Nanobody variants against a SUEL-type lectin domain

A valine on a β-strand of the target meets two of the nanobody's binding loops, offering a hydrophobic side chain for packing and a backbone for hydrogen bonding. The target is a SUEL-type lectin domain-containing protein from Cyprinoidei. All structures and effects on binding described here come from computation, not experiment.

Target sequence: MLVQKLSWIILLLFLCQHGIEAHVICEGNAGVLSCGSPRTIRVIKANYGRTNRRTCANGVPYSQILNTRCGITVTNIVYDRCNRKQTCVVPASNSLFGDPCVGTYKYLDVTYACLR

Starting nanobody: ELQLVESGGGLVQAGGSLTVSCAASGFTFSSYHMGWSRQAPGKERELVAGITKSGGLYYADTVKGRFTISRDNAKNTLYLQMNSLKPEDTAMYYCARADTSGGGGSQFVYWGQGTQVTVSG

Backbone model:
Amino acid sequence: MLVQKLSWIILLLFLCQHGIEAHVICEGNAGVLSCGSPRTIRVIKANYGRTNRRTCANGVPYSQILNTRCGITVTNIVYDRCNRKQTCVVPASNSLFGDPCVGTYKYLDVTYACLR
Amino acid sequence: ELQLVESGGGLVQAGGSLTVSCAASGFTFSSYHMGWSRQAPGKERELVAGITKSGGLYYADTVKGRFTISRDNAKNTLYLQMNSLKPEDTAMYYCARADTSGGGGSQFVYWGQGTQVTVSG
Repeated sequence: MLVQKLSWIILLLFLCQHGIEAHVICEGNAGVLSCGSPRTIRVIKANYGRTNRRTCANGVPYSQILNTRCGITVTNIVYDRCNRKQTCVVPASNSLFGDPCVGTYKYLDVTYACLR
Repeated sequence: ELQLVESGGGLVQAGGSLTVSCAASGFTFSSYHMGWSRQAPGKERELVAGITKSGGLYYADTVKGRFTISRDNAKNTLYLQMNSLKPEDTAMYYCARADTSGGGGSQFVYWGQGTQVTVSG
């Protein structure tokens, strides 16, 4: 019936929202990726750089947000660090990832799922 | 209202030990991930140690095996025991608190004013 179909759609939307997480960690900060027990992290993709002027821009000199064609794929580094853990600390730093664009204030953008 | 007050910094000889402390107030201490960041002049800020609200531990590779983070939730106090200190450990050390997330992730975004650790030798 229609009410039953709506309940399933609401449940599926809820599960989708809790199944895939996106997290942004500004350069100089460390982030915590976390799943509720007993689920563990599966890293889907990660980028370190800057692709827009709004993310992690508060209080940043304008000259450091101008380059929005800044990025390096770091999925493997974050995956090797965090996969199958319930909680994982990841610094958004040039020392961990390298500096794809000197002089640009960067951020780590991670997409991950929490799986059984 | 949130306050993070570091203490215990000072001058120490290379190879020595030092413990820094952070008195926390204005929030439910046990509900937050806590950590220690450091920054030396001309260097980027580095989280050197973290402890999750459930007791999970993190150490930067540069300090692993030498530093020990701990928390006392009853006293709202965070500790960093630093052993085998090296001149490159010279930095301002900041108590750090993560934001609270209702979902997946969080990040360390609140800091105190810091306590200076200087390692000579």

Residues are numbered sequentially along each chain, not by an antibody scheme. The valine is target Val32, and it contacts His33 in the nanobody's CDR1. In CDR2, Thr52 and Tyr58 rest on target Thr87 and Val89, while CDR3 pairs its backbone with target Ala30, Val32 and Ser34. Each candidate alters the running best, which is initially the starting nanobody, and is compared with it.

The first candidate carries Q107W in CDR3. Gln107 hydrogen-bonds to target Asn29 and the backbone of Val24 and Cys26, and packs against Ile25. The candidate ranks far lower. No reliable binding arrangement emerges, probably because tryptophan is too large for the space and cannot reproduce the amide's hydrogen bonds.

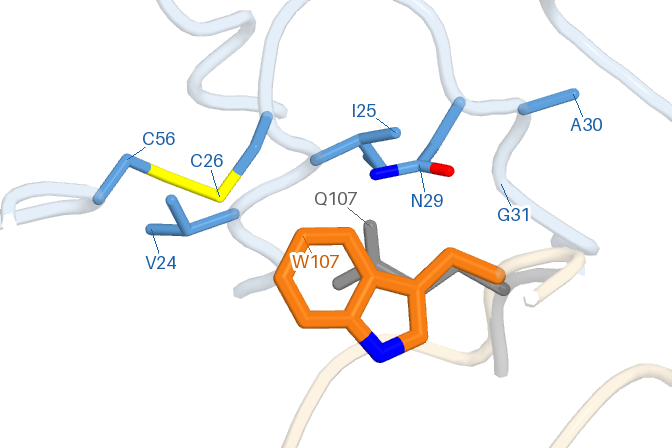
Q107W, with the old side chain in gray, the new one in orange and target residues, including Val24, Ile25, Cys26 and Asn29, in blue. Dashes in these pictures mark polar contacts in a single prediction; the text follows the consensus of the predictions, so the two can differ.

S106G alters the neighboring serine, whose backbone hydrogen-bonds to target His23 and Val32. This change is predicted to improve binding and is carried forward. Glycine keeps both bonds, so the contacts do not explain the gain; losing the side chain may let the loop settle more easily against the strand.

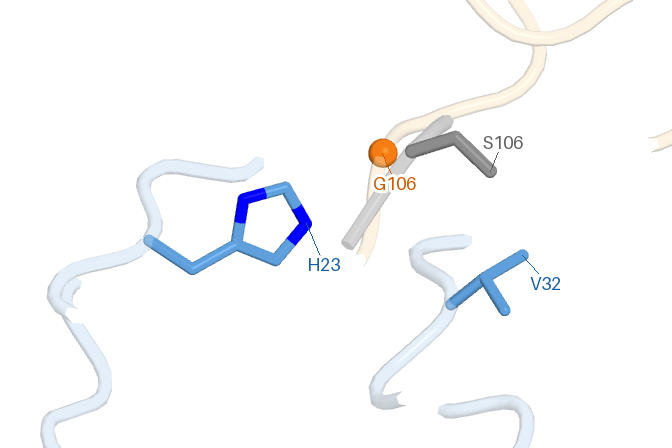
S106G beside target His23 and Val32.

G105H places a ring where glycine only grazes target His23, Val32, Leu33, Ser34 and Tyr112. The modelled interface deteriorates. Histidine packs against target His23, but binder Gln107 loses its packing with target Asn29, suggesting that the added bulk displaces the loop.

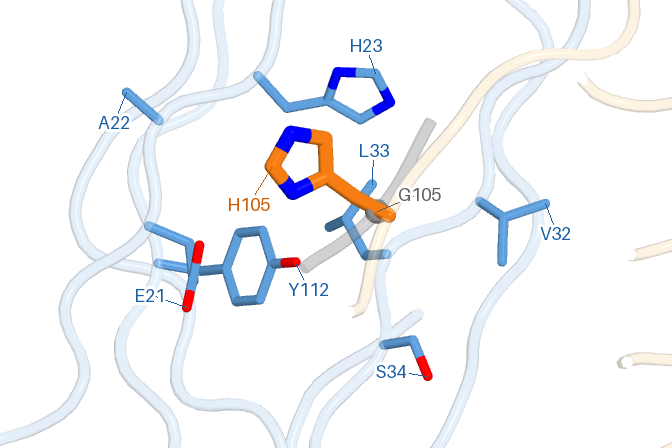
G105H among target residues including His23, Val32, Ser34 and Tyr112.

One position earlier, G104Y replaces a glycine in faint contact with target Ser34. This candidate ranks lower. Tyrosine reaches target Glu21, Ser34 and Cys35, but accommodating its ring may cost the loop more than those contacts return.

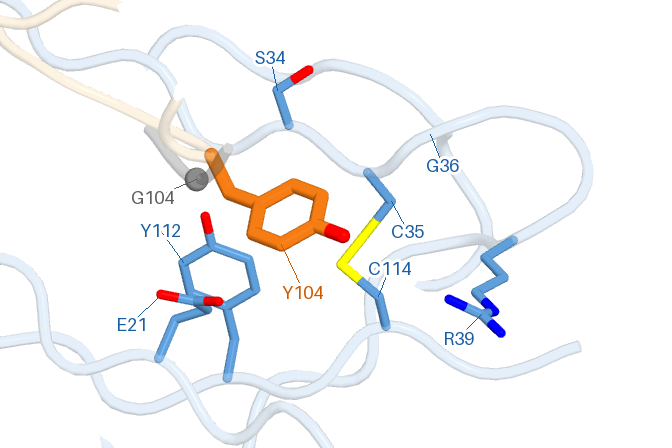
G104Y with nearby target residues, including Glu21, Ser34 and Cys35.

G106L returns to the glycine whose backbone bonds to target His23 and Val32. It is predicted to destabilize the complex greatly, and the nanobody cannot be placed with confidence. Since glycine also outranks serine, the backbone here probably lies too close to the target to suit a side chain.

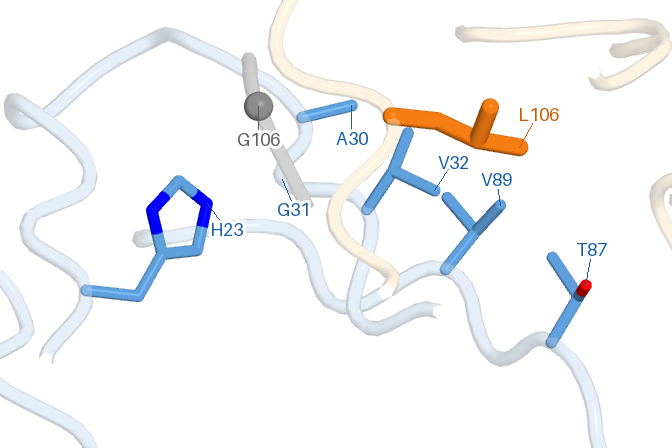
G106L laid onto the earlier design's pose, near target His23, Ala30, Gly31 and Val32.

With G105S, a small polar side chain replaces the glycine that skims target His23, Val32 to Ser34, and Tyr112. The ranking is essentially unchanged, and the running best keeps glycine. Serine packs against target Leu33 and hydrogen-bonds to Tyr112 and the Ser34 backbone. These bonds may merely repay the cost of removing water from the polar groups.

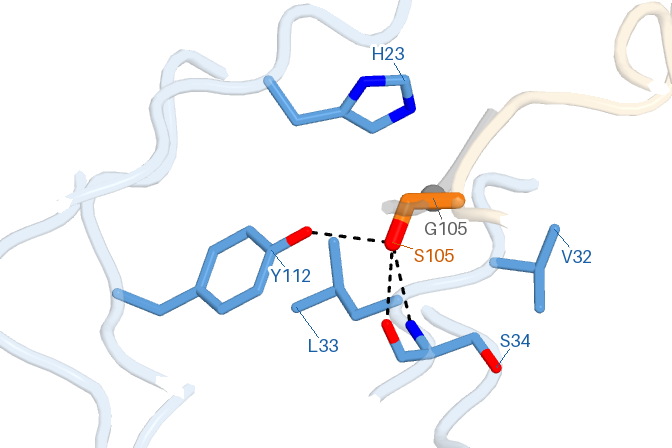
G105S with target His23, Val32, Leu33, Ser34 and Tyr112.

Q107M removes the amide that bonds to target Val24, Cys26 and Asn29. The change is predicted to impair binding. Methionine fits against target Ile25, Cys26 and Asn29 but makes none of those hydrogen bonds, which suggests that filling this space is not enough.

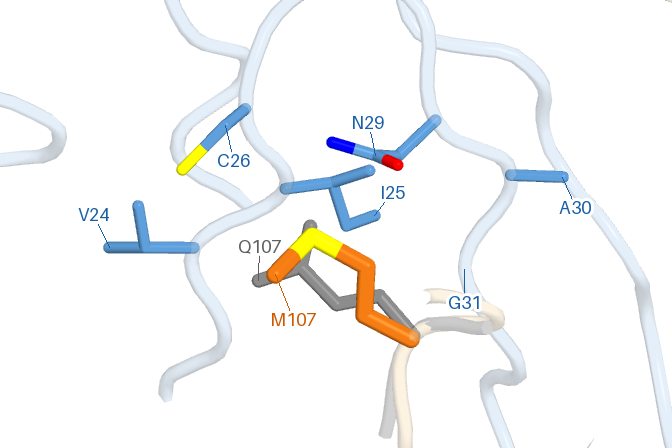
Q107M beside target residues including Val24, Ile25, Cys26 and Asn29.

G105L puts a branched hydrophobic residue in place of the glycine lying loosely by target His23 and Val32 to Ser34. The candidate ranks far lower. Its placement on the target is uncertain, consistent with a position that has room for serine but little more.

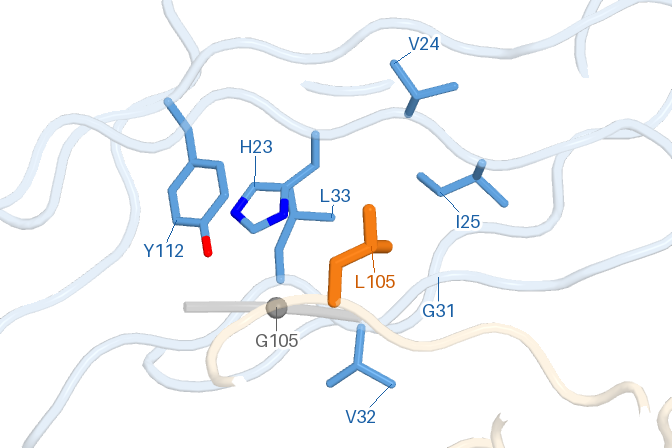
G105L among target residues including His23, Val32, Leu33 and Tyr112.

F108Y adds a hydroxyl to the CDR3 phenylalanine, which covers target Ala30 and Val32 and pairs with the Ala30 backbone. The modelled interface improves, making this the running best. Tyrosine retains the same contacts, and the backbone of binder Gly105 gains a hydrogen bond to target Glu21. The hydroxyl has no evident partner, so its benefit may be indirect.

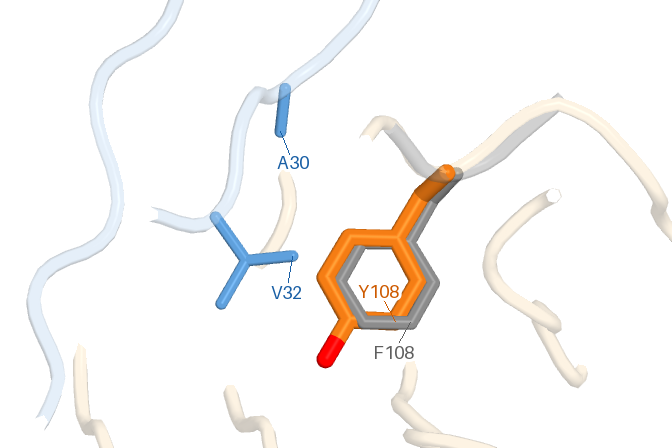
F108Y beside target Ala30 and Val32.

G103R changes a CDR3 glycine whose backbone hydrogen-bonds to target Ser34. It ranks lower. Arginine lies against target Glu21, but the Ser34 bond disappears, as do the bonds from binder Gly105 to target Glu21 and His23. Approaching an opposite charge apparently fails to compensate for disturbing the backbone.

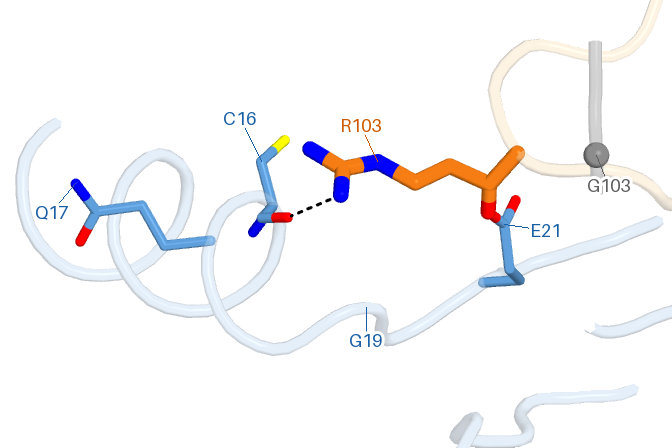
G103R, with the old binder laid onto the new pose, near target Cys16, Gln17, Gly19 and Glu21.

In CDR2, G56K replaces a glycine that scarcely reaches target Thr87. This change is predicted to destabilize the complex. Lysine hydrogen-bonds to target Gln86, while binder Gly105 again loses its bonds to target Glu21 and His23, perhaps because the whole nanobody shifts.

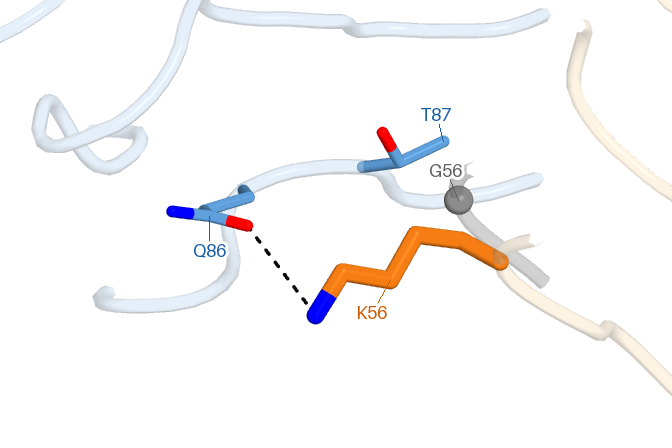
G56K with target Gln86 and Thr87.

The next candidate combines G104H and Y108V. Gly104 brushes target Glu21, Ser34 and Tyr112, while Tyr108 covers target Ala30 and Val32 and bonds to the Ala30 backbone. The pair ranks far lower and yields no dependable model of the complex. Loss of the aromatic ring at 108 is a plausible cause, but the two effects cannot be separated.

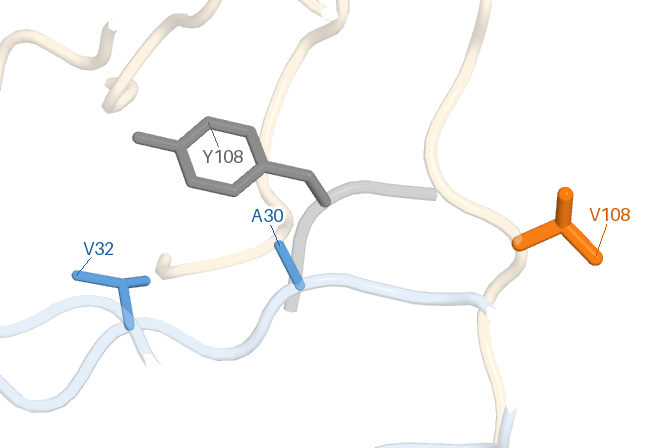
Y108V, with the variant laid onto the earlier design's pose, beside target Ala30 and Val32.

T52L and G56H together alter CDR2, where Thr52 packs against target Thr87 and Gly56 hardly meets it. The pair is predicted to stabilize the complex, and both changes enter the running best. Leu52 spans target Val32 and Thr87, and His56 rests on Thr87. In the framework, binder Glu44 gains contact with target Ser93 and a bond to the Asn94 backbone, although it nears the like-charged Glu27. Binder Leu47 loses contact with target Val89, and binder Gly105 its bonds to target Glu21 and His23. Broader CDR2 packing may outweigh these costs, though neither change can be credited alone.

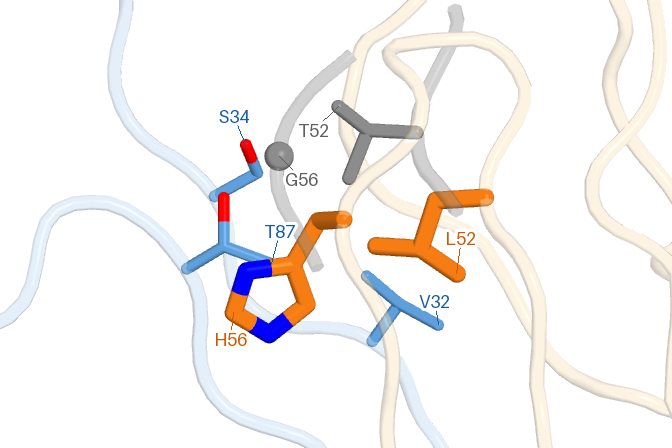
T52L and G56H with target Val32, Ser34 and Thr87.

Y108L substitutes an aliphatic side chain for the tyrosine, which now packs against target Ala30 and pairs with its backbone. The modelled interface deteriorates sharply. Leucine preserves the backbone bond but not the packing, and a new contact between binder Val109 and target Asn29 appears to be a poor replacement.

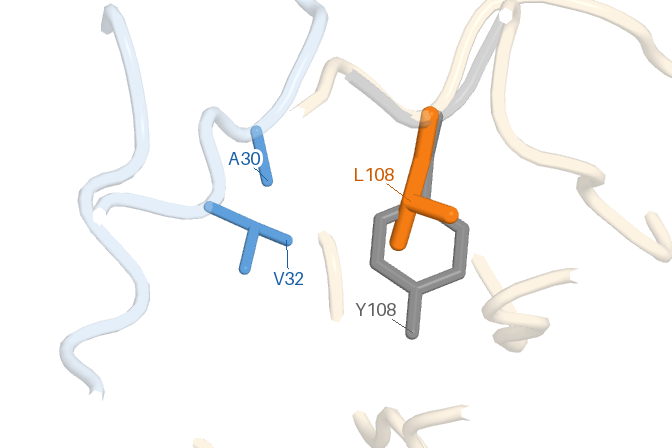
Y108L beside target Ala30 and Val32.

Y108M exchanges the same ring on target Ala30 for a flexible chain. The candidate ranks lower. The backbone bond survives and binder Gly103 gains one to target Ser34, but packing is lost both on Ala30 and between binder His56 and target Thr87. Hydrophobicity alone seems unable to replace a flat ring.

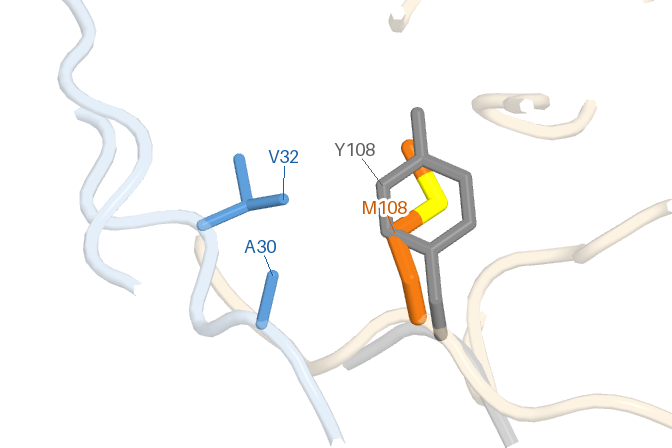
Y108M with target Ala30 and Val32.

G104N introduces an amide where glycine lightly touches target Val32 and Ser34. Predicted binding stays about the same, and glycine is retained. Asparagine makes only marginal contact with these residues and target Glu21, so it seems to be tolerated without contributing.

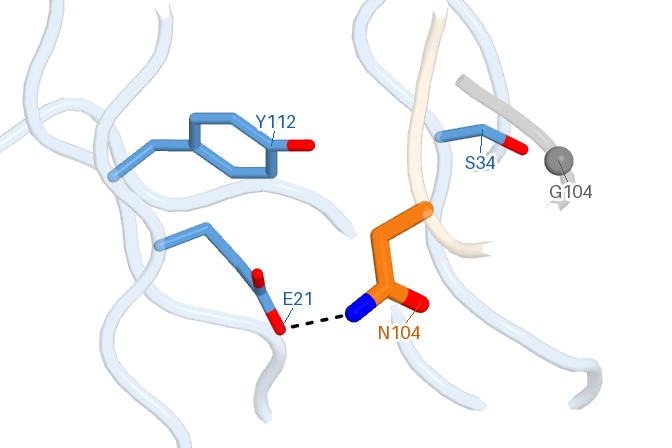
G104N, with the old binder laid onto the new pose, near target Glu21, Ser34 and Tyr112.

G105Y replaces the adjacent glycine, also in glancing contact with target Val32 and Ser34. The change is predicted to impair binding. Like histidine, tyrosine leans on target His23, and it probably crowds the loop in a similar way.

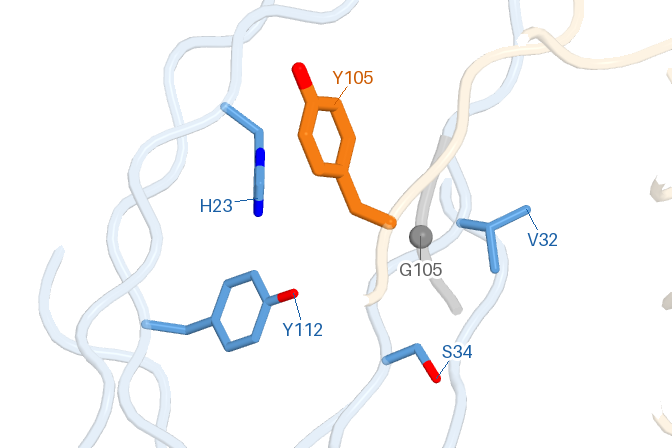
G105Y with target His23, Val32, Ser34 and Tyr112.

Y108T puts a short, β-branched residue in place of the tyrosine that packs and pairs with target Ala30. This candidate ranks far lower, with no trustworthy bound arrangement. Threonine has a hydroxyl but presumably cannot supply the ring's broad surface.

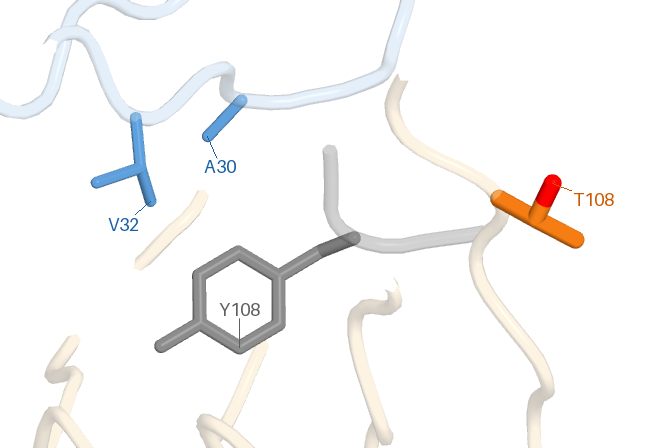
Y108T laid onto the earlier design's pose, beside target Ala30 and Val32.

The best design overall carries T52L, G56H, S106G and F108Y. It ranks far higher than the start, and its interface is predicted with confidence.

Final nanobody: ELQLVESGGGLVQAGGSLTVSCAASGFTFSSYHMGWSRQAPGKERELVAGILKSGHLYYADTVKGRFTISRDNAKNTLYLQMNSLKPEDTAMYYCARADTSGGGGGQYVYWGQGTQVTVSG

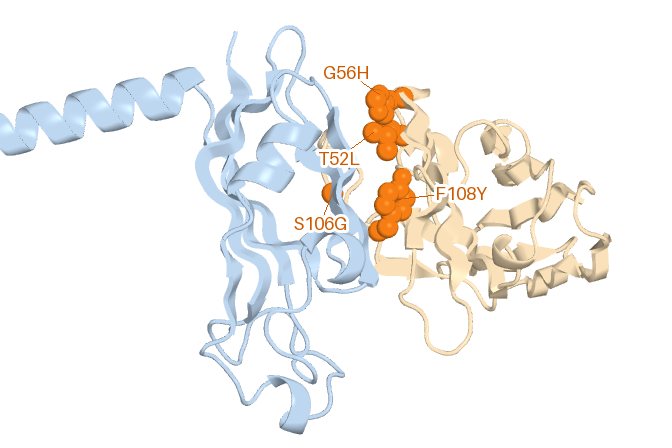
The final complex, with the target in pale blue, the binder in pale orange and the side chains that differ from the start as orange spheres.

The predictions favor a binder whose CDR3 lies closely along the target strand bearing Ala30 and Val32, with positions 106 to 108 at the core. Glycine is preferred at 106, where the backbone makes the contacts. Glutamine is preferred at 107, hydrogen-bonding to target Val24, Cys26 and Asn29, and an aromatic ring at 108, with tyrosine ahead of phenylalanine. In CDR2, leucine at 52 and histidine at 56 are favored as a pair over target Val32 and Thr87. Binder His33, Tyr58 and framework residues Glu44, Arg45, Leu47 and Trp111 complete the modelled interface, although their preferences are untested.

The predictions disfavor bulky residues at binder positions 105 and 106, hydrophobic replacements at 107 and nonaromatic ones at 108, as well as arginine at 103, tyrosine at 104 and lysine at 56. Asparagine at 104 and serine at 105 are tolerated without gain. Along this glycine-rich loop, adding side-chain contacts is not enough to improve predicted binding.